The target is a DinB-like domain-containing protein from Lewinellaceae.

Target sequence: MTQFDILLATRKNLIKICKDLTDEQLNRIPPGFNNNIIWNLGHVIATMEGLTYGLSGLPSPSGKEFIQRYRKGTKPEVSVGKEEIEEIFSSLITSVRRLREDWDGLDFSNFREYPTSYGITLRDVEDALTFNSVHEAMHLGTVIALNKLV

Starting nanobody, numbered sequentially along the chain: EVQLVESGGGVVQPGGSLRLSCAASGFAFDMNDMYWYRQAAGIERELIASISDGGKTDYVDSVKGRFTISRDNSENTMYLQMNSLRAEDTGLYYCTAGGFITDRPPRKEDFPYWGQGTLVTVSS

A model of the two together, with the target as the first chain:
Amino acid sequence: MTQFDILLATRKNLIKICKDLTDEQLNRIPPGFNNNIIWNLGHVIATMEGLTYGLSGLPSPSGKEFIQRYRKGTKPEVSVGKEEIEEIFSSLITSVRRLREDWDGLDFSNFREYPTSYGITLRDVEDALTFNSVHEAMHLGTVIALNKLV
Amino acid sequence: EVQLVESGGGVVQPGGSLRLSCAASGFAFDMNDMYWYRQAAGIERELIASISDGGKTDYVDSVKGRFTISRDNSENTMYLQMNSLRAEDTGLYYCTAGGFITDRPPRKEDFPYWGQGTLVTVSS
Repeated sequence: MTQFDILLATRKNLIKICKDLTDEQLNRIPPGFNNNIIWNLGHVIATMEGLTYGLSGLPSPSGKEFIQRYRKGTKPEVSVGKEEIEEIFSSLITSVRRLREDWDGLDFSNFREYPTSYGITLRDVEDALTFNSVHEAMHLGTVIALNKLV
Repeated sequence: EVQLVESGGGVVQPGGSLRLSCAASGFAFDMNDMYWYRQAAGIERELIASISDGGKTDYVDSVKGRFTISRDNSENTMYLQMNSLRAEDTGLYYCTAGGFITDRPPRKEDFPYWGQGTLVTVSS
């Protein structure tokens, strides 16, 4: 499916932009921003899983604790350490591959409708996957901007 | 069908308290952000408080310390506890829902659904 190819390409571009940044740069919150690069990386993972698995009543592969740290409405409150940074970078790729595998193997039909502040309502998991590509592109843009300031 | 119903408005003296409720149905309330807006006569609706699906709250300066937003996901209901009410708090209070807050503050035109509002009047 083209949606997975696009999503994987977005994740690879995030890694390319961020792979040579130091832990301090990843954790830095520049003036005018409420978050940092590492939060945006965790956030795209948490949100993809929330929109697909979560809205379908399925457990998120990354686990409840990860989702709670990076879900929409959160912000960086403490510096993220090296071990968690490495976990997030690995998960950028593996979370997409896991969803691709689960797409045919799990039942997403219990999907609950989800109004968005983007002006549309998600009515099924295919809507959610398509919208997630837009959401991750917004965060890619934010990461590009943050990268100029760290 | 997404439905949002506000209640709990009324007439109260300055310094008094009211508790507003927003009953929600027809969508994933537990996974959605919820918002209170207020509309004084002749003015556009303004955002006053928000609560994320994870329980994180935010307030405009004019209500900080006086208003408390909360949610009960088991009842699909959001609340606004309003204390130390002032004449300036008079208006129609609306709730709305919409996930995926970007880095910018949401605007009223970003939301697809609204309740009918509940009237709060603060007068001596």

Every structure and every shift in binding described here is computed, not measured.

The first candidate changes the binder's phenylalanine 27 to tyrosine, glycine 99 to glutamate and threonine 102 to serine. Phe27 rests on target Pro115, Gly99 forms backbone hydrogen bonds with target Pro115 and Ser117, and Thr102 grazes target Met138. All told, this variant is predicted to bind far more weakly than the starting design, which remains the reference. No reliable bound structure emerges, but a glutamate may not fit where the backbones meet.

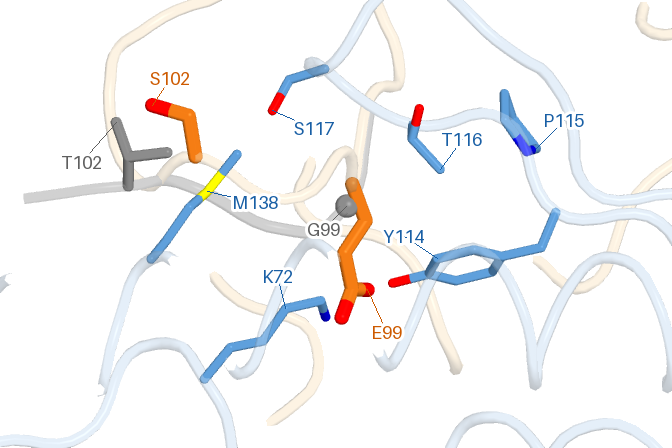
Glycine 99 to glutamate and threonine 102 to serine, overlaid on the reference pose near target Pro115, Ser117 and Met138, with old side chains gray, new ones orange and target residues blue. In every panel, a dashed line is a polar contact in that particular model; the description keeps to bonds found in a majority of the models.

Next come aspartate 33 to alanine, aspartate 103 to histidine and aspartate 110 to leucine. These aspartates respectively form a salt bridge with target Lys72, brush target Asn35 and lie against target Ser117. Once the changes are made, the binder is expected to hold far more loosely. Its placement is uncertain, and the missing charge at 33 is only one suspect.

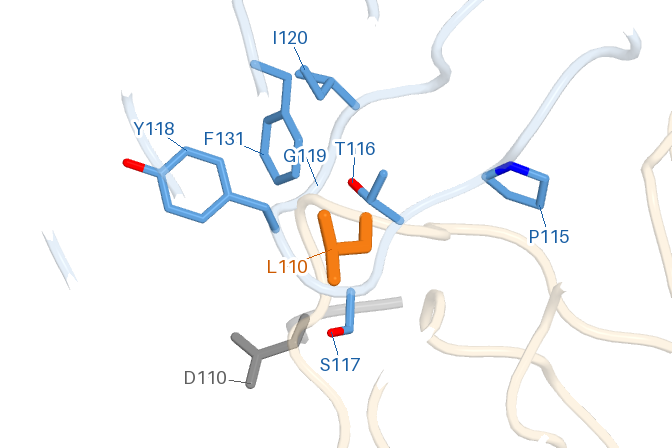
Aspartate 110 to leucine, overlaid on the reference pose near target Ser117.

Another candidate changes aspartate 33 to asparagine, glycine 99 to arginine and tyrosine 113 to arginine. Besides the salt bridge and backbone bonds already described, this involves Tyr113's contact with target Pro115 and hydrogen bond to target Thr121. Predicted binding deteriorates sharply, with no dependable pose. Added positive charge near target Lys72 could contribute.

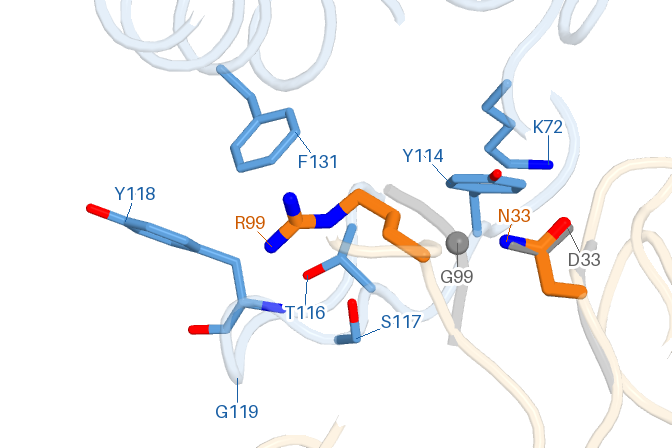
Glycine 99 to arginine and aspartate 33 to asparagine, overlaid on the reference pose near target Lys72 and Ser117.

Aspartate 103 to arginine alters a residue that only skims target Asn35. Adding this change should make binding much weaker. The complex cannot be modelled confidently, and so faint an original contact does not explain the loss.

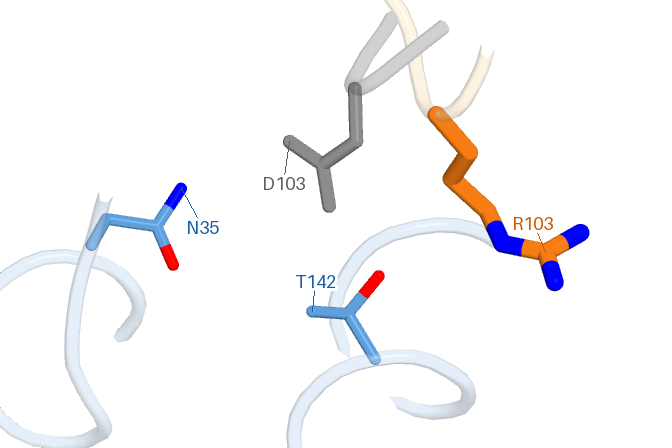
Aspartate 103 to arginine, overlaid on the reference pose near target Asn35 and Thr142.

Alanine 28 to leucine comes with aspartate 30 to glutamine and phenylalanine 100 to tryptophan. Ala28 touches target Arg112 and bonds to the backbone of target Glu113, Asp30 pairs with that arginine, and Phe100 nestles among target Thr47, Leu51, Tyr114, Phe131 and His135. Overall, the variant is predicted to bind far more weakly. Without a trustworthy structure, crowding and lost charge pairing are both plausible.

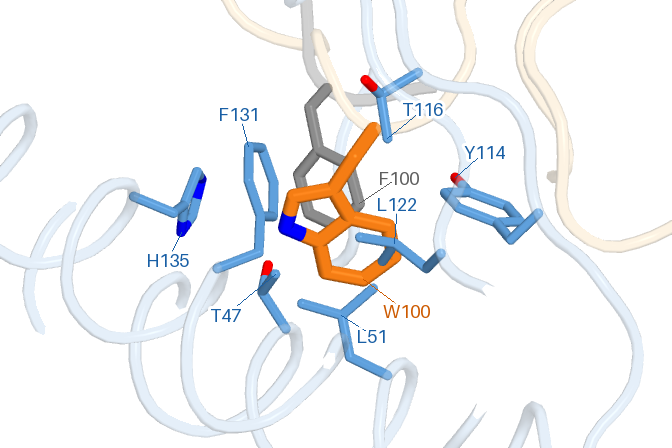
Phenylalanine 100 to tryptophan, overlaid on the reference pose near target Leu51, Phe131 and His135.

The next changes are phenylalanine 27 to tyrosine, serine 52 to glycine and glycine 99 to aspartate. Phe27 and Gly99 both engage target Pro115, while Ser52 has no steady partner. With these in place, the modelled binder holds far more loosely and finds no convincing pose. Glycine permits close approaches and unusual backbone angles, so its loss at 99 is again suspect.

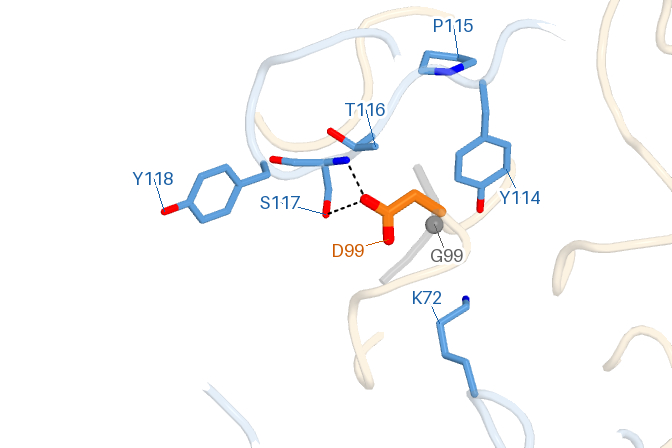
Glycine 99 to aspartate near target Pro115, Thr116 and Ser117.

Proline 112 to leucine replaces a residue in CDR3, the binder's third recognition loop, that lightly touches target Pro115 and Thr116. Predicted binding improves, and this candidate becomes the reference. Leu112 lies against target Gly119 and Ile120, suggesting that its longer reach buries useful nonpolar surface in this setting.

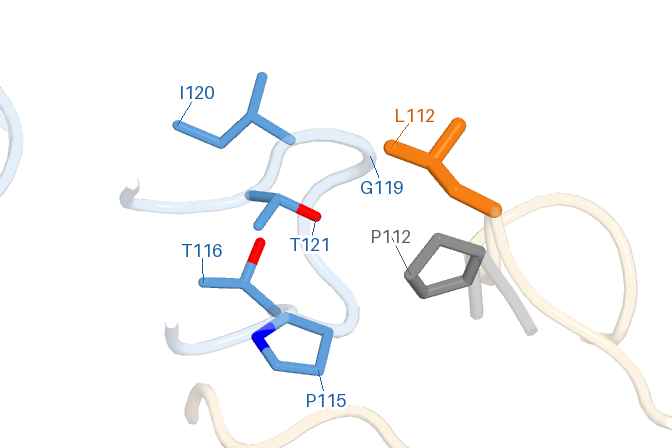
Proline 112 to leucine near target Pro115, Gly119 and Ile120.

On that background come aspartate 53 to asparagine, glycine 99 to phenylalanine and phenylalanine 100 to tyrosine. Asp53 forms salt bridges with target Arg71 and Lys72, and Gly99 bonds to target Pro115. Phe100, bonded to target Ser117, now sits against target Tyr118, Phe131, His135 and Met138. Adding these changes should make binding far weaker. No pose is reliable, though lost charge or bulk at 99 could be responsible.

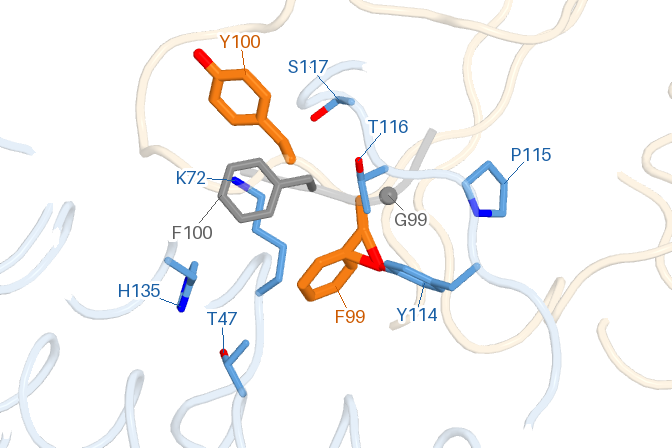
Phenylalanine 100 to tyrosine and glycine 99 to phenylalanine near target Pro115, Ser117 and His135.

Glycine 54 to asparagine is paired with phenylalanine 100 to serine. Gly54 just reaches target Arg71, whereas Phe100 covers the patch around target Phe131. Taken together, the pair is predicted to strengthen binding, and both changes enter the reference. Asn54 and Ser100 make only glancing contacts, but binder Ile101 gains one with target Phe131, while binder Met31 leaves target Gly50. Removing the ring may let its neighbour take over the patch, although neither change is tested alone.

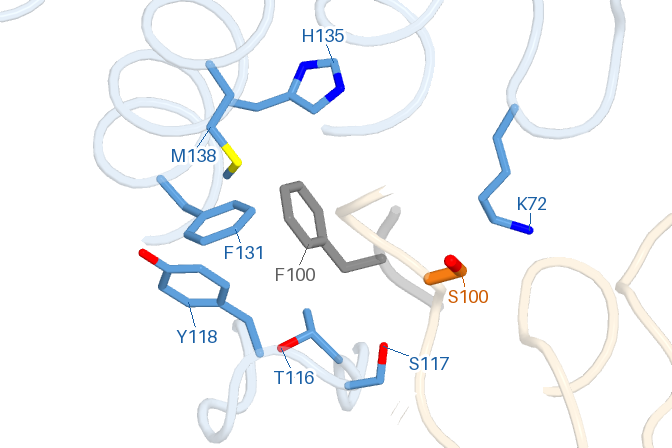
Phenylalanine 100 to serine near target Lys72, Ser117 and Phe131.

Methionine 31 to tryptophan accompanies glycine 98 to leucine. Met31 touches target Gly54 and Leu55 and bonds through its backbone to target Tyr114; Gly98 skims target residues 115 to 117. Once both are in, the binder is expected to hold much more loosely. Trp31 reaches target Gly50 and Leu98 meets target Thr116 and Ser117, but binder Asn32 and Gly99 each lose a hydrogen bond. Although other bonds form, the extra bulk may strain the fit.

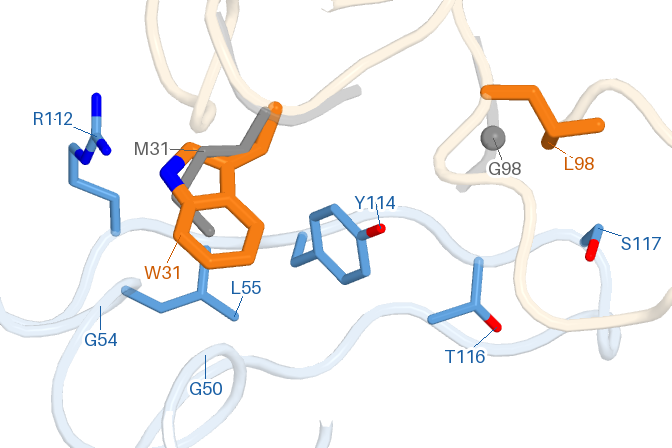
Methionine 31 to tryptophan and glycine 98 to leucine near target Leu55, Tyr114 and Thr116.

The following candidate changes phenylalanine 27 to histidine, glycine 99 to leucine and leucine 112 to asparagine. Phe27 contacts target Glu113 and Pro115, Gly99 pairs with the target backbone, and Leu112 covers target Gly119 and Ile120. Computed binding falls far below the reference, with no credible pose. This fits a need for glycine at 99 without isolating it.

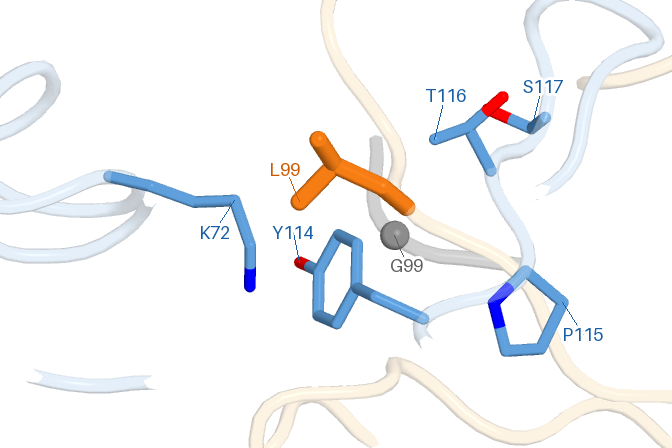
Glycine 99 to leucine, overlaid on the reference pose near target Pro115 and Ser117.

Glycine 98 to leucine now appears alone, at a position that scarcely meets target Pro115, Thr116 and Ser117. Adding it should weaken binding greatly. No dependable complex results; perhaps leucine cannot be accommodated while the surrounding binder residues stay as they are.

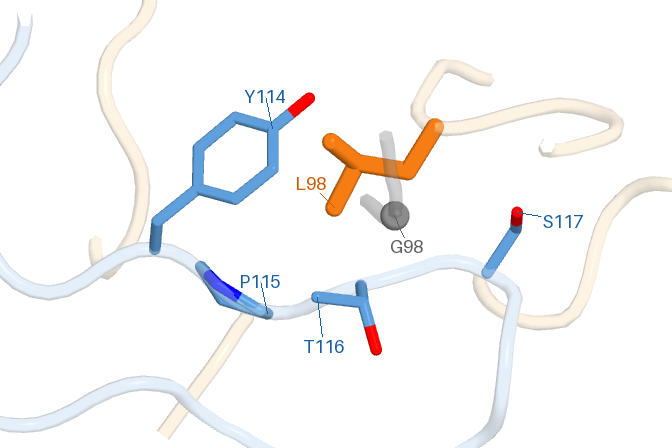
Glycine 98 to leucine near target Pro115, Thr116 and Ser117.

Aspartate 53 to glutamate joins aspartate 110 to glutamine. Asp53 pairs with target Arg71 and Lys72, while Asp110 touches target Ser117 and shares a backbone bond with target Gly119. On balance, the variant is predicted to bind more weakly. Glu53 keeps only the lysine bridge, and Gln110 bonds to the target backbone at Ser117 instead. Side-chain length may matter at 53 as well as charge, though either change could be at fault.

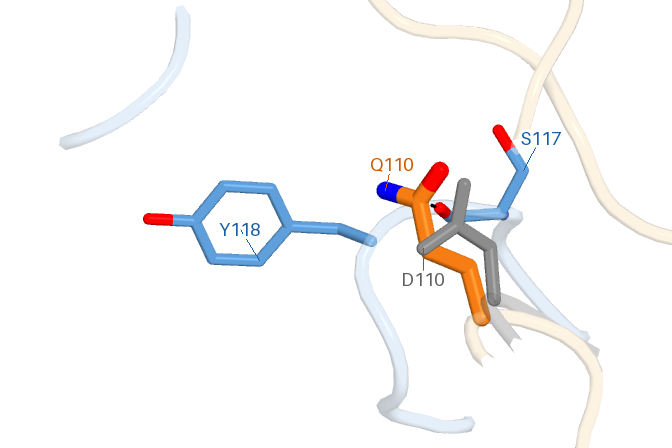
Aspartate 110 to glutamine near target Ser117 and Tyr118.

Aspartate 33 to leucine replaces a salt-bridge partner of target Lys72. With leucine there, the binder is expected to hold far more loosely. Leu33 still touches the lysine but cannot balance its charge, which probably accounts for the loss.

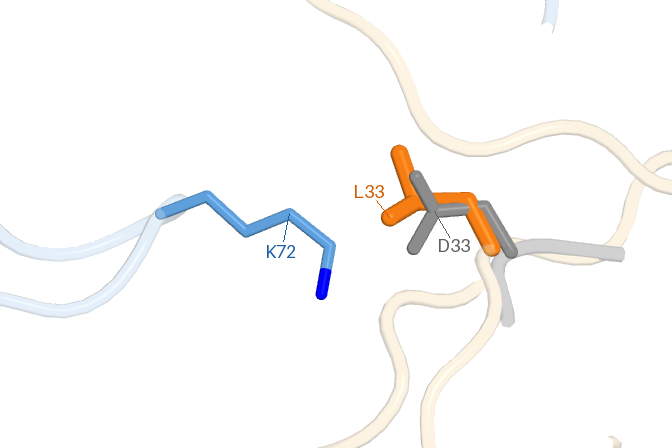
Aspartate 33 to leucine beside target Lys72.

Isoleucine 101 to threonine alters the residue lying on target Tyr118 and Phe131. Predicted binding declines relative to the reference. Thr101 retains only the Phe131 contact, so the smaller, more polar side chain likely covers this aromatic patch less well.

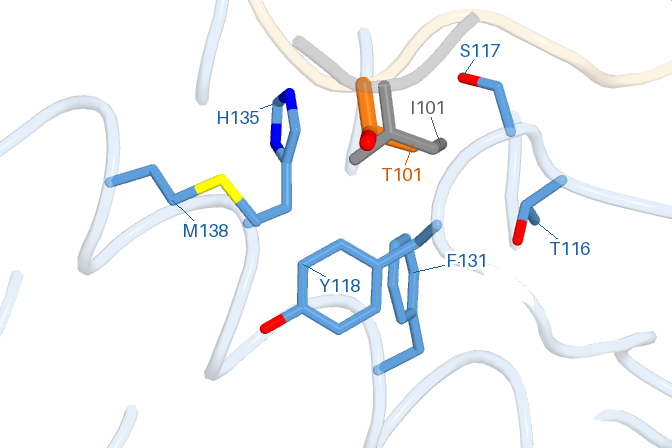
Isoleucine 101 to threonine near target Tyr118 and Phe131.

Another candidate combines asparagine 32 to threonine, glycine 98 to leucine and leucine 112 to proline. Asn32 touches target Tyr114 and bonds to the backbone of target Pro115, Gly98 grazes that same strand, and Leu112 rests on target Gly119 and Ile120. All told, this variant is predicted to bind more strongly, and it becomes the reference. All three new residues meet target Pro115, with Thr32 also on target Tyr114 and Leu98 on target Thr116 and Ser117. Elsewhere in the binder, Ile101 and Tyr113 gain hydrogen bonds, Met31 loses one, and Phe27 and Thr102 give up some packing. Since Leu98 fares badly alone, Thr32, Pro112 or both probably help accommodate it.

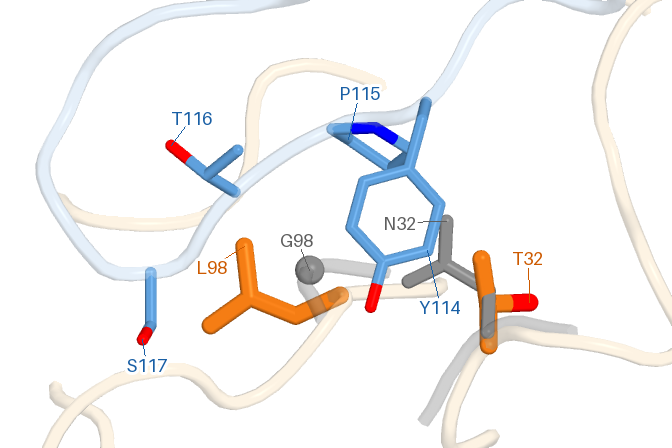
Glycine 98 to leucine and asparagine 32 to threonine near target Tyr114, Pro115 and Thr116.

This last candidate is the best overall, with far better predicted binding than the start. It carries Thr32, Asn54, Leu98 and Ser100, and position 112 is proline again.

Final sequence: EVQLVESGGGVVQPGGSLRLSCAASGFAFDMTDMYWYRQAAGIERELIASISDNGKTDYVDSVKGRFTISRDNSENTMYLQMNSLRAEDTGLYYCTALGSITDRPPRKEDFPYWGQGTLVTVSS

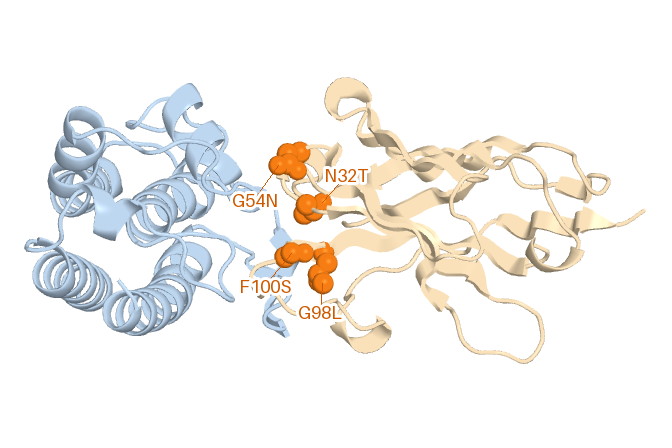
The whole final complex, with the target pale blue, the binder pale orange and side chains that differ from the start as orange spheres.

The predictions favor a binder that follows the target closely from Glu113 to Ser117, with backbone hydrogen bonds from binder Ala28, Gly99, Ile101 and Thr102. Around this core, they favor aspartates at binder positions 30, 33 and 53, facing target Arg112, Lys72 and Arg71, with the clearest evidence at 33. Nonpolar side chains supply the packing: binder Met31 on target Gly50 and Leu55, Ile101 on target Phe131 and His135, and Leu98, Pro112 and the ring of Tyr113 around target Pro115. An aromatic ring at binder position 100 appears dispensable.

The predictions argue against leucine in place of the charge at 33, a smaller polar residue at 101 and arginine at 103. Gly99 is best kept, although its replacements are only ever tested alongside other changes. Leucine at 98 is favored only in the company of Thr32 and Pro112, so those three positions are best chosen together.